# Redesigning a minibinder against a bacterial nucleotidyltransferase domain-containing protein

Target sequence: MGWPQLNHARMPVVLKEIPPLPPGWLKVSEHRERWECLRREAQEEARRLARILVDEYGALRVWLIGSTAGVWIFHEYSDVDIVVEGLDDRTFTRAWTRVPDLSRFRIDLRPRDELSDERWARLIPRPVLLAERP

Starting binder sequence: GTLDMQVEVVINTSDREEIRELLRKKIKEEFKKQGVELADEQADIVTDYIRRNDPELSGPGPPEKNKIVIYKFRASVN

The predicted pose of the binder on its target:
Amino acid sequence: MGWPQLNHARMPVVLKEIPPLPPGWLKVSEHRERWECLRREAQEEARRLARILVDEYGALRVWLIGSTAGVWIFHEYSDVDIVVEGLDDRTFTRAWTRVPDLSRFRIDLRPRDELSDERWARLIPRPVLLAERP
Amino acid sequence: GTLDMQVEVVINTSDREEIRELLRKKIKEEFKKQGVELADEQADIVTDYIRRNDPELSGPGPPEKNKIVIYKFRASVN
């Protein structure tokens, strides 16, 4: 009587084909000034969207995180990462489906409670407060 | 030249920021195996390009976890 064979637990494997990297992706220094201008435009757009989230959707606080907030490069494929506090699930879903369409930038809108307090405390760059309800 | 890349990521979390960092790390490792040392900024560009082109990472809702994803793409290195 042999030992029972241990079956390997198999994790699903998913293959994803991605389009070829666009030309010039290695030439960061040649684009640095243009991309910094783009970051500033994205920051202004994020402030505009944050006011909408507070004024029209009732958000308590709206934060900017990620590359738009500074530190690492903001480039033409970057998301504008916005975190919203104080919306219930129904209202957040409404904002999520509508607010990104107001911008030419790719907006990644997330509720604050999606991130643990530990994760929040360790974000780099530090979250930037864009708007707050009075 | 042009590199044929396969980047394998074991995804055990639905936290988009943790997934991004896992992907970024694997991208740097895989390019290094191909003889290309990516600067941090270059790694960010590749990472975010892949994320934008993955509907699961760029779309609504938390990504599915407990899987292995292999990203296949070509990269021109001039």

All structures and outcomes described here are computed, not measured by experiment.

## 1. Position 41

The first design changes Glu41 to Asp in the binder's second helix. Benchmarked against the reference (the best design so far, initially the starting binder), it ranks about equally for predicted binding. The shorter acid still reaches target Ile73 but loses target Val28 and a salt bridge to target Arg32, which therefore seem dispensable. Glu41 stays.

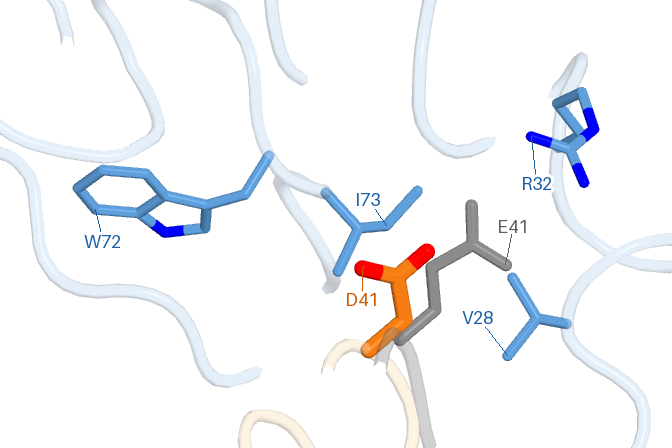
Glu41 to Asp near target Val28, Arg32, Trp72 and Ile73, with the old side chain gray, the new one orange and target residues blue. Here and below, any dashes link polar atoms that lie close in one sampled model; some don't hold up in repeat predictions, and the text doesn't count them.

## 2. Positions 44 and 53

A design with Asp44 to Ser and Asn53 to Val, both in the second helix, is judged equivalent in predicted binding. Ser44 gives up target Trp72 and only grazes target His75. Val53 lies against target Ile18 and Pro19 as Asn did, so the more hydrophobic side chain finds no new partner. Neither change is kept.

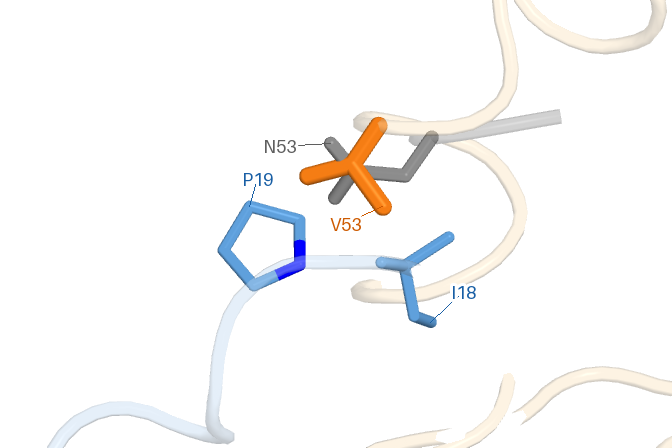
Asn53 to Val beside target Ile18 and Pro19.

## 3. Positions 38, 52 and 70

Given Leu38 to Tyr, Arg52 to Lys and Ile70 to Trp, the binder is expected to bind worse. Loop residue 38 trades target Trp25 for Val28 and Ser29. In the second helix, Lys52 loses arginine's hydrogen bonds to the backbone of target Glu76 and Ser78, and its contact with Tyr77, yet remains near the target's positive Arg106. In the second strand, Trp70 keeps its backbone hydrogen bonds but loses target Val13. Any of these could contribute, and the reference stands.

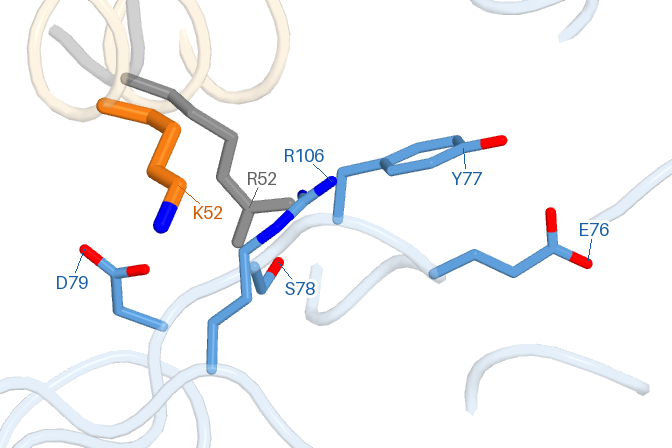
Arg52 to Lys with target Glu76, Tyr77, Ser78, Asp79 and Arg106.

## 4. Position 75

Changing Ala75 to Leu in the second strand is predicted to be neutral for binding. Alanine sits against target Leu21 and Trp25, whereas leucine only brushes Leu21 and Leu26. Target Trp25 also exchanges binder Phe31 and Leu38 for Ile45 and Tyr49, suggesting that the extra bulk rearranges this patch without improving it. Ala75 remains.

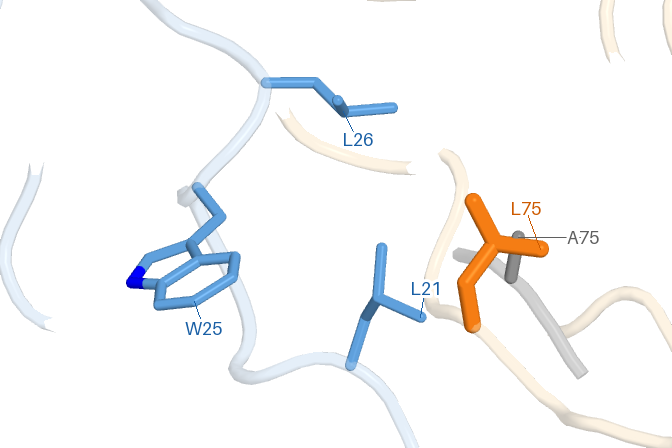
Ala75 to Leu among target Leu21, Trp25 and Leu26.

## 5. Positions 20, 49 and 58

Together, Arg20 to Lys, Tyr49 to Pro and Ser58 to Ala sharply decrease predicted affinity. No reliable bound arrangement emerges, and all are dropped. In the reference, Arg20 in the first helix and Ser58 in a loop make only glancing contacts. Tyr49, in the second helix, covers target Ile18 through Pro22 and Tyr77, and hydrogen-bonds to the backbone of Pro19 and Pro20. Proline lacks the amide hydrogen a helix needs, making it the likeliest cause, though it is not tested alone.

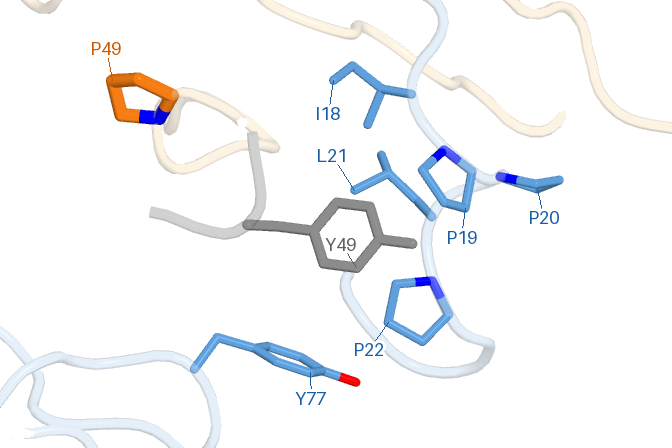
Tyr49 to Pro, laid onto the reference pose, with target Ile18 through Pro22 and Tyr77.

## 6. Position 70

The Ile70 to Ser variant ranks level with the reference for predicted binding. Serine loses target Val13 but retains Leu15 and the backbone hydrogen bonds to Val14 and Lys16. Those bonds pair the binder's second strand with a target strand, and they may matter more here than side-chain size. The reference keeps Ile70.

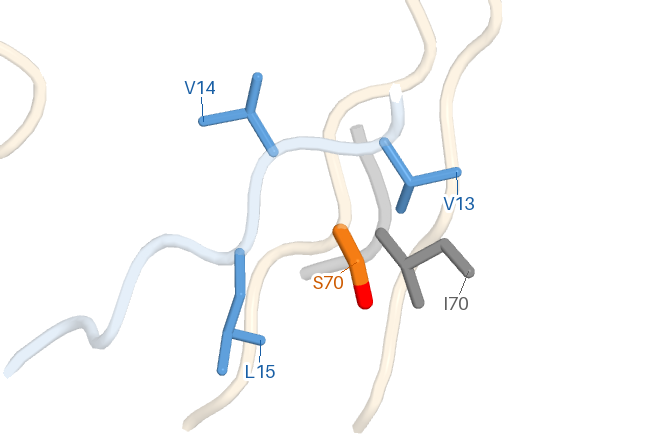
Ile70 to Ser opposite target Val13, Val14 and Leu15.

## 7. Position 74

With Arg74 to Phe, further along the same strand, modelled binding is judged equivalent. Both residues hold target Leu21 through backbone hydrogen bonding alone, which probably explains why such different side chains are interchangeable. The change is not adopted.

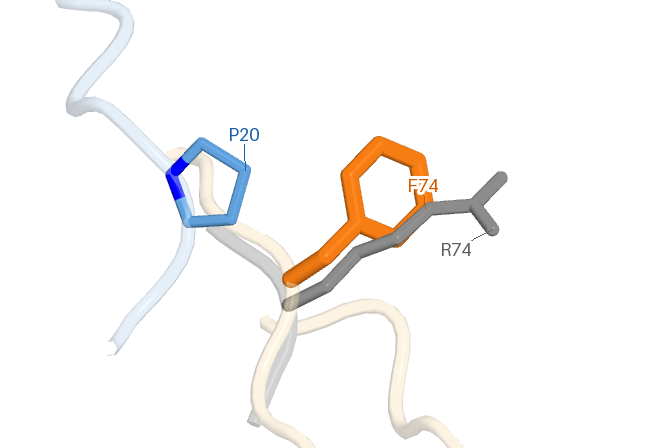
Arg74 to Phe near target Pro20.

## 8. Positions 48, 66 and 77

If the binder receives Asp48 to Arg, Asn66 to Val and Val77 to Trp, it is expected to bind far worse. The complex cannot be modelled with confidence, so only the old contacts are known. Asp48, in the second helix, hydrogen-bonds to target His75; Asn66, in the second strand, skims target Met11 and Pro12; and loop residue Val77 rests on target Leu26. The bulky arginine or tryptophan may crowd the interface, but the effects cannot be separated. None is retained.

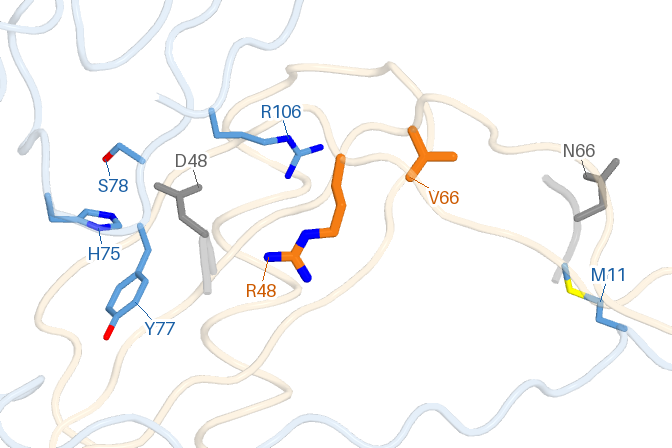
Asp48 to Arg and Asn66 to Val, laid onto the reference pose, with target Met11, His75, Tyr77, Ser78 and Arg106.

## 9. Positions 16 and 72

Combining Arg16 to Asp with Lys72 to Phe is neutral for computed binding. In the first helix, Arg16 lightly touches target Arg110 and Glu114, while Asp16 has no lasting partner. In the second strand, Phe72 preserves lysine's contact with target Leu15 and its backbone bonds to Lys16 and Ile18. Neither positive charge appears essential, and the reference is unchanged.

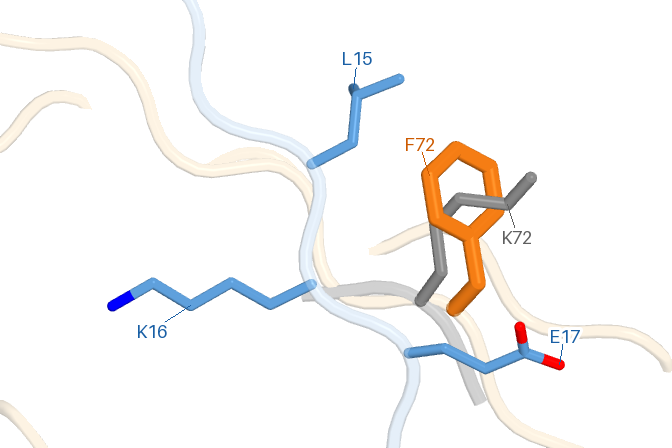
Lys72 to Phe beside target Leu15, Lys16 and Glu17.

## 10. Position 16

On its own, Arg16 to His does not appreciably alter predicted affinity. Histidine retains a faint contact with target Arg110 and leaves Glu114. The position seems peripheral in this reference, and Arg16 stays.

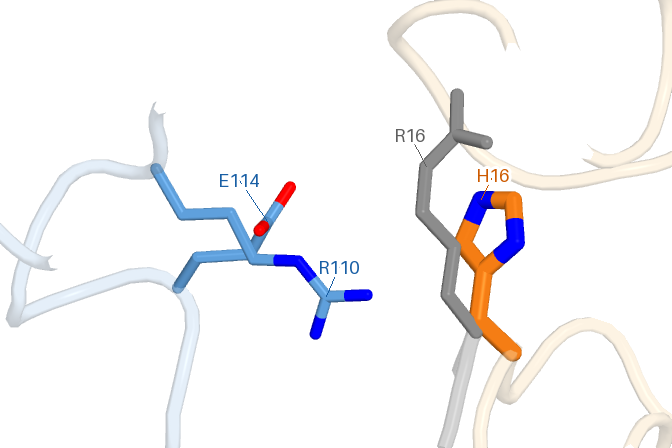
Arg16 to His near target Arg110 and Glu114.

## 11. Positions 10, 52 and 72

A design carrying Val10 to Thr, Arg52 to Ala and Lys72 to Arg ranks alongside the reference for predicted binding. Thr10, in the first strand, still meets target Met11. Ala52 loses the hydrogen bonds to the target backbone and the Tyr77 contact, but also removes a positive charge near target Arg106. Arg72 adds a salt bridge to target Glu17. Gains and losses may cancel, and nothing is carried forward.

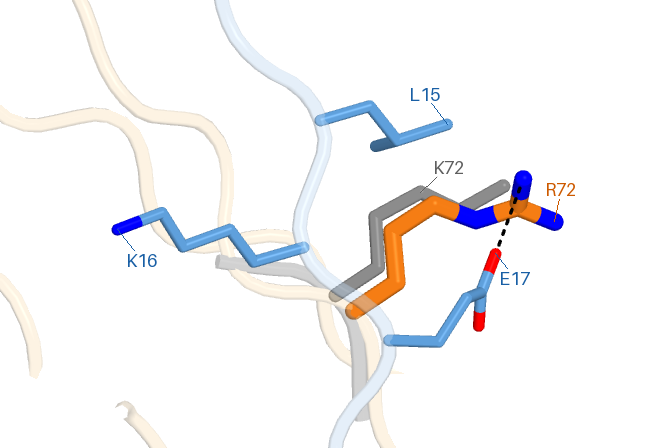
Lys72 to Arg with target Leu15, Lys16 and Glu17.

## 12. Positions 62 and 69

With Pro62 to Lys and Val69 to Phe, predicted binding is judged better. Loop residue 62, previously without a steady partner, now just reaches the target's acidic Glu114. In the second strand, Phe69 extends valine's contact with target Lys16 to include Val14. Binder Lys67 also no longer sits close to the like charge of target Lys16. Broader hydrophobic cover and more compatible charges could both help, and the pair enters the new reference.

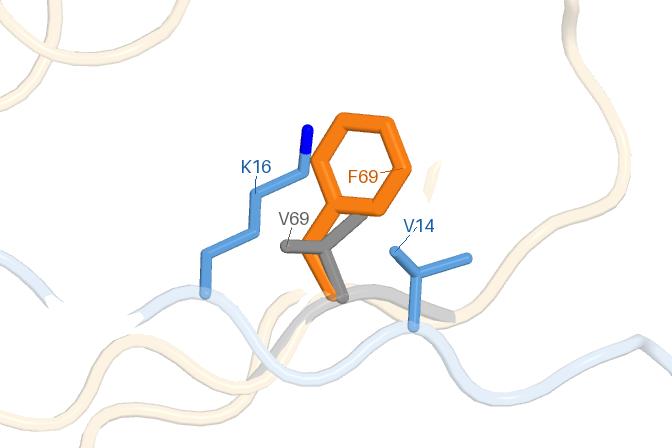
Val69 to Phe against target Val14 and Lys16.

## 13. Position 48

Given Asp48 to Ser alone, the binder is expected to bind better. Serine leaves target His75 and settles against Tyr77, while binder Asp44, one helical turn away, takes over the hydrogen bond to His75. A small, uncharged side chain thus seems to suit this spot, consistent with the poor prediction for the design containing Arg48. Although Phe69 slips off target Val14, this design becomes the reference.

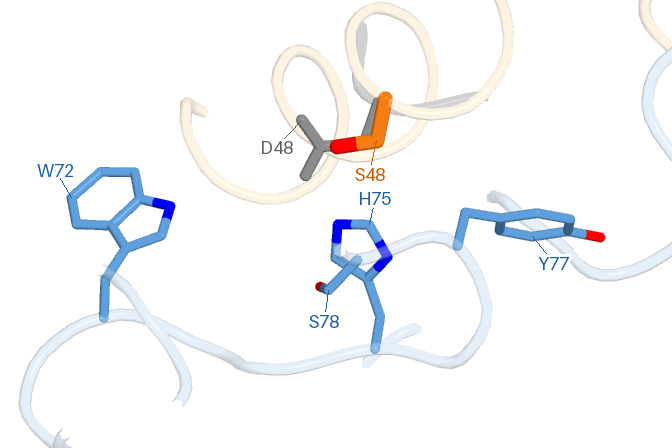
Asp48 to Ser among target Trp72, His75, Tyr77 and Ser78.

## 14. Positions 46, 49 and 70

The combination of Val46 to Ala, Tyr49 to Ile and Ile70 to Trp helps predicted binding. In the second helix, Ala46 keeps target Trp25 but loses Leu21. Ile49 retains target Leu21, Pro22 and Tyr77 while surrendering tyrosine's hydrogen bonds. Trp70 preserves the strand pairing and, unlike in design 3, touches both target Val13 and Leu15.

Elsewhere, binder Arg24 and Asp44 gain target Trp72, and binder Ile50 gains target Ile18. Smaller side chains may let the helix seat better, but no single change can be credited. All three join the reference.

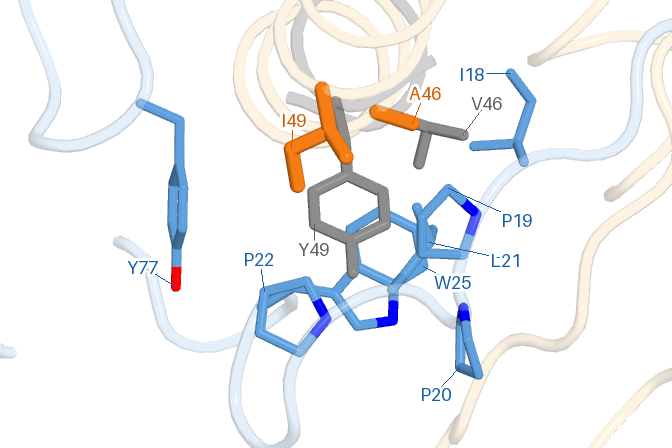
Tyr49 to Ile and Val46 to Ala with target Ile18 through Pro22, Trp25 and Tyr77.

## 15. Positions 20 and 76

Introducing Arg20 to His and Ser76 to Phe decreases predicted affinity. In the current reference, Arg20 forms salt bridges with target Asp81 and Asp108, and the shorter, mostly neutral histidine loses them. Phe76, at the end of the second strand, keeps its backbone bond to target Trp25 and adds Pro22 and Pro23, but binder Ile49 loses that same Pro22. The lost charge pairing plausibly outweighs the new contacts. Both changes are discarded.

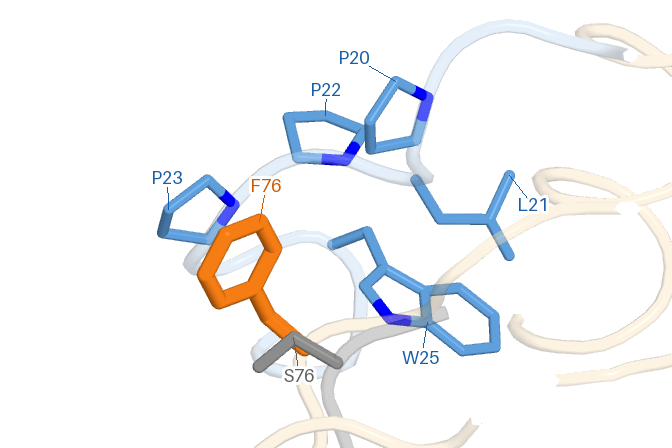
Ser76 to Phe near target Pro20 through Pro23 and Trp25.

## 16. Positions 45, 72 and 75

The variant with Ile45 to Val, Lys72 to Arg and Ala75 to Lys ranks far below the reference for predicted binding. Val45, in the second helix, no longer reaches target Trp35. Arg72 loses target Leu15, and Lys75 loses target Leu21. Just beyond, binder Ser76 and Val77 release target Trp25 and Leu26. Since Arg72 appears tolerated in design 11, suspicion falls on the shortened residue 45 or the charge placed in a hydrophobic patch at 75. The reference holds.

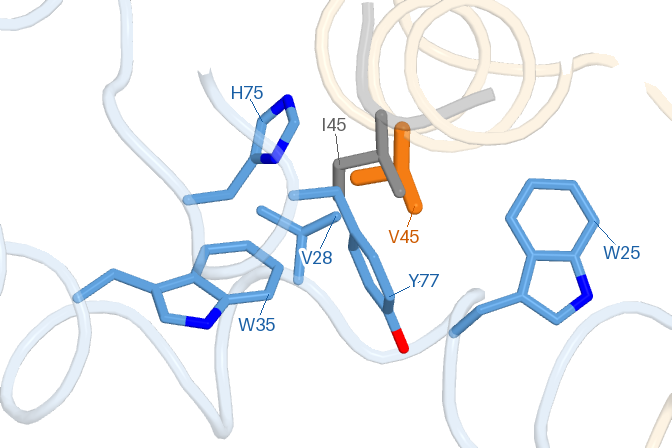
Ile45 to Val among target Trp25, Val28, Trp35, His75 and Tyr77.

## 17. Positions 18, 58 and 75

With Glu18 to Trp, Ser58 to Met and Ala75 to Phe, modelled binding is judged far worse. Residue 18, in the first helix, remains marginal to target Arg119. Met58 loses the loop's backbone hydrogen bond from this position to target Arg110 and only skims Trp96. Phe75 keeps target Leu21 but exchanges Trp25 for Ile18. Binder contacts with target Met11 and Trp72 also disappear, suggesting a wider shift whose source is unresolved. None of the changes is kept.

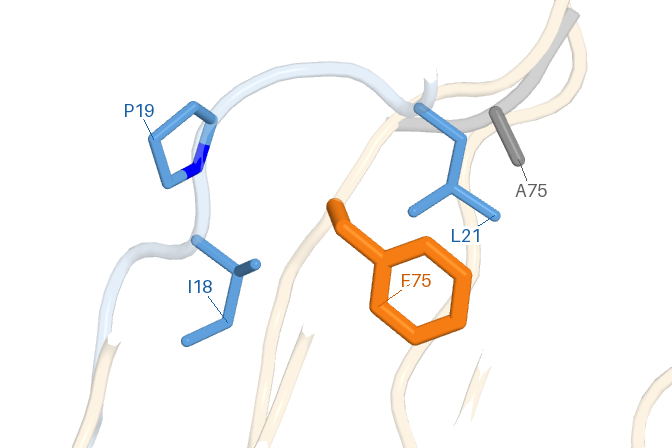
Ala75 to Phe, with the old binder laid onto the new pose, beside target Ile18, Pro19 and Leu21.

## 18. Positions 31 and 52

If the binder is given Phe31 to Leu and Arg52 to Lys, it is expected to bind worse. Leu31, in the first helix, still touches target Trp25, although binder Ala75 loses it. Lys52 forfeits arginine's contact and backbone hydrogen bond with target Tyr77, and its salt bridge to Asp79. Both designs containing Lys52 fare worse while the one with Ala52 does not, but none isolates the position, so lysine is only a suspect. The reference stays.

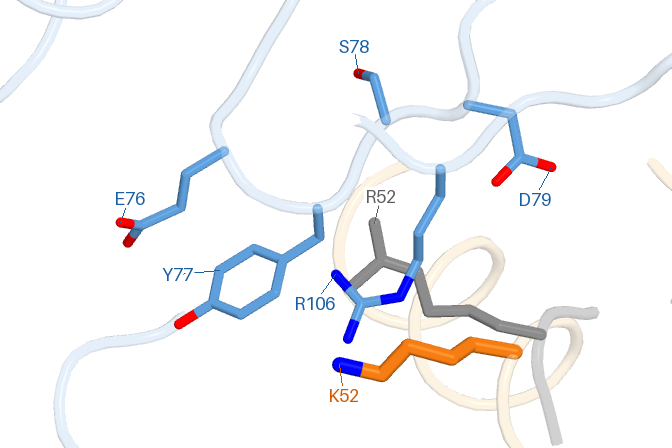
Arg52 to Lys with target Glu76 through Asp79 and Arg106.

## What the predictions favor

Design 14 is the best overall, with a confidently modelled interface and far better predicted binding than the start. It carries Val46 to Ala, Asp48 to Ser, Tyr49 to Ile, Pro62 to Lys, Val69 to Phe and Ile70 to Trp.

Final binder sequence: GTLDMQVEVVINTSDREEIRELLRKKIKEEFKKQGVELADEQADIATSIIRRNDPELSGPGKPEKNKIFWYKFRASVN

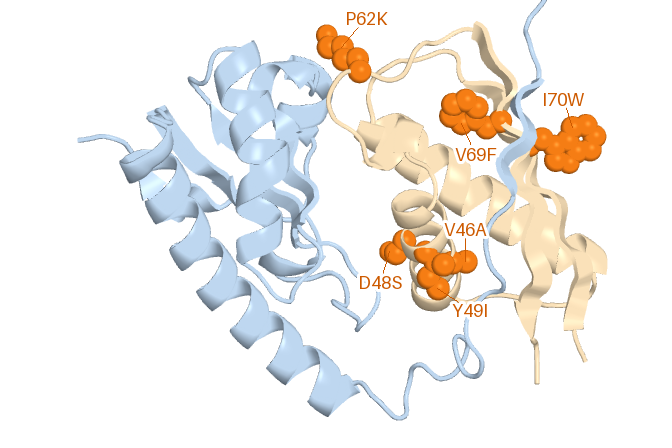
The final complex, with the target pale blue, the binder pale orange and side chains that differ from the start as orange spheres.

The predictions favor a binder strand, residues 68 to 76, whose backbone follows the target from Pro12 to Trp25. Positions 70, 72 and 74 accept varied side chains, while an aromatic at 69 can cover target Val14 and Lys16.

Beside this strand, they favor an intact helix with compact side chains facing target Leu21, Trp25 and Tyr77: Ile45, Ala46, Ser48 and Ile49. Only Ser48 is shown to help on its own. Around this core, binder Arg20, Arg51 and Arg52 meet the acidic patch of target Asp79, Asp81 and Asp108, and binder Asp54 and Glu56 complement target Lys16.

Choices to avoid, all inferred from combined changes, include proline at 49, arginine at 48, lysine at 52, shortening Ile45 and giving up Arg20's salt bridges. At 75 the predictions favor keeping alanine: leucine brings no gain, and lysine and phenylalanine appear only in designs predicted to bind far worse.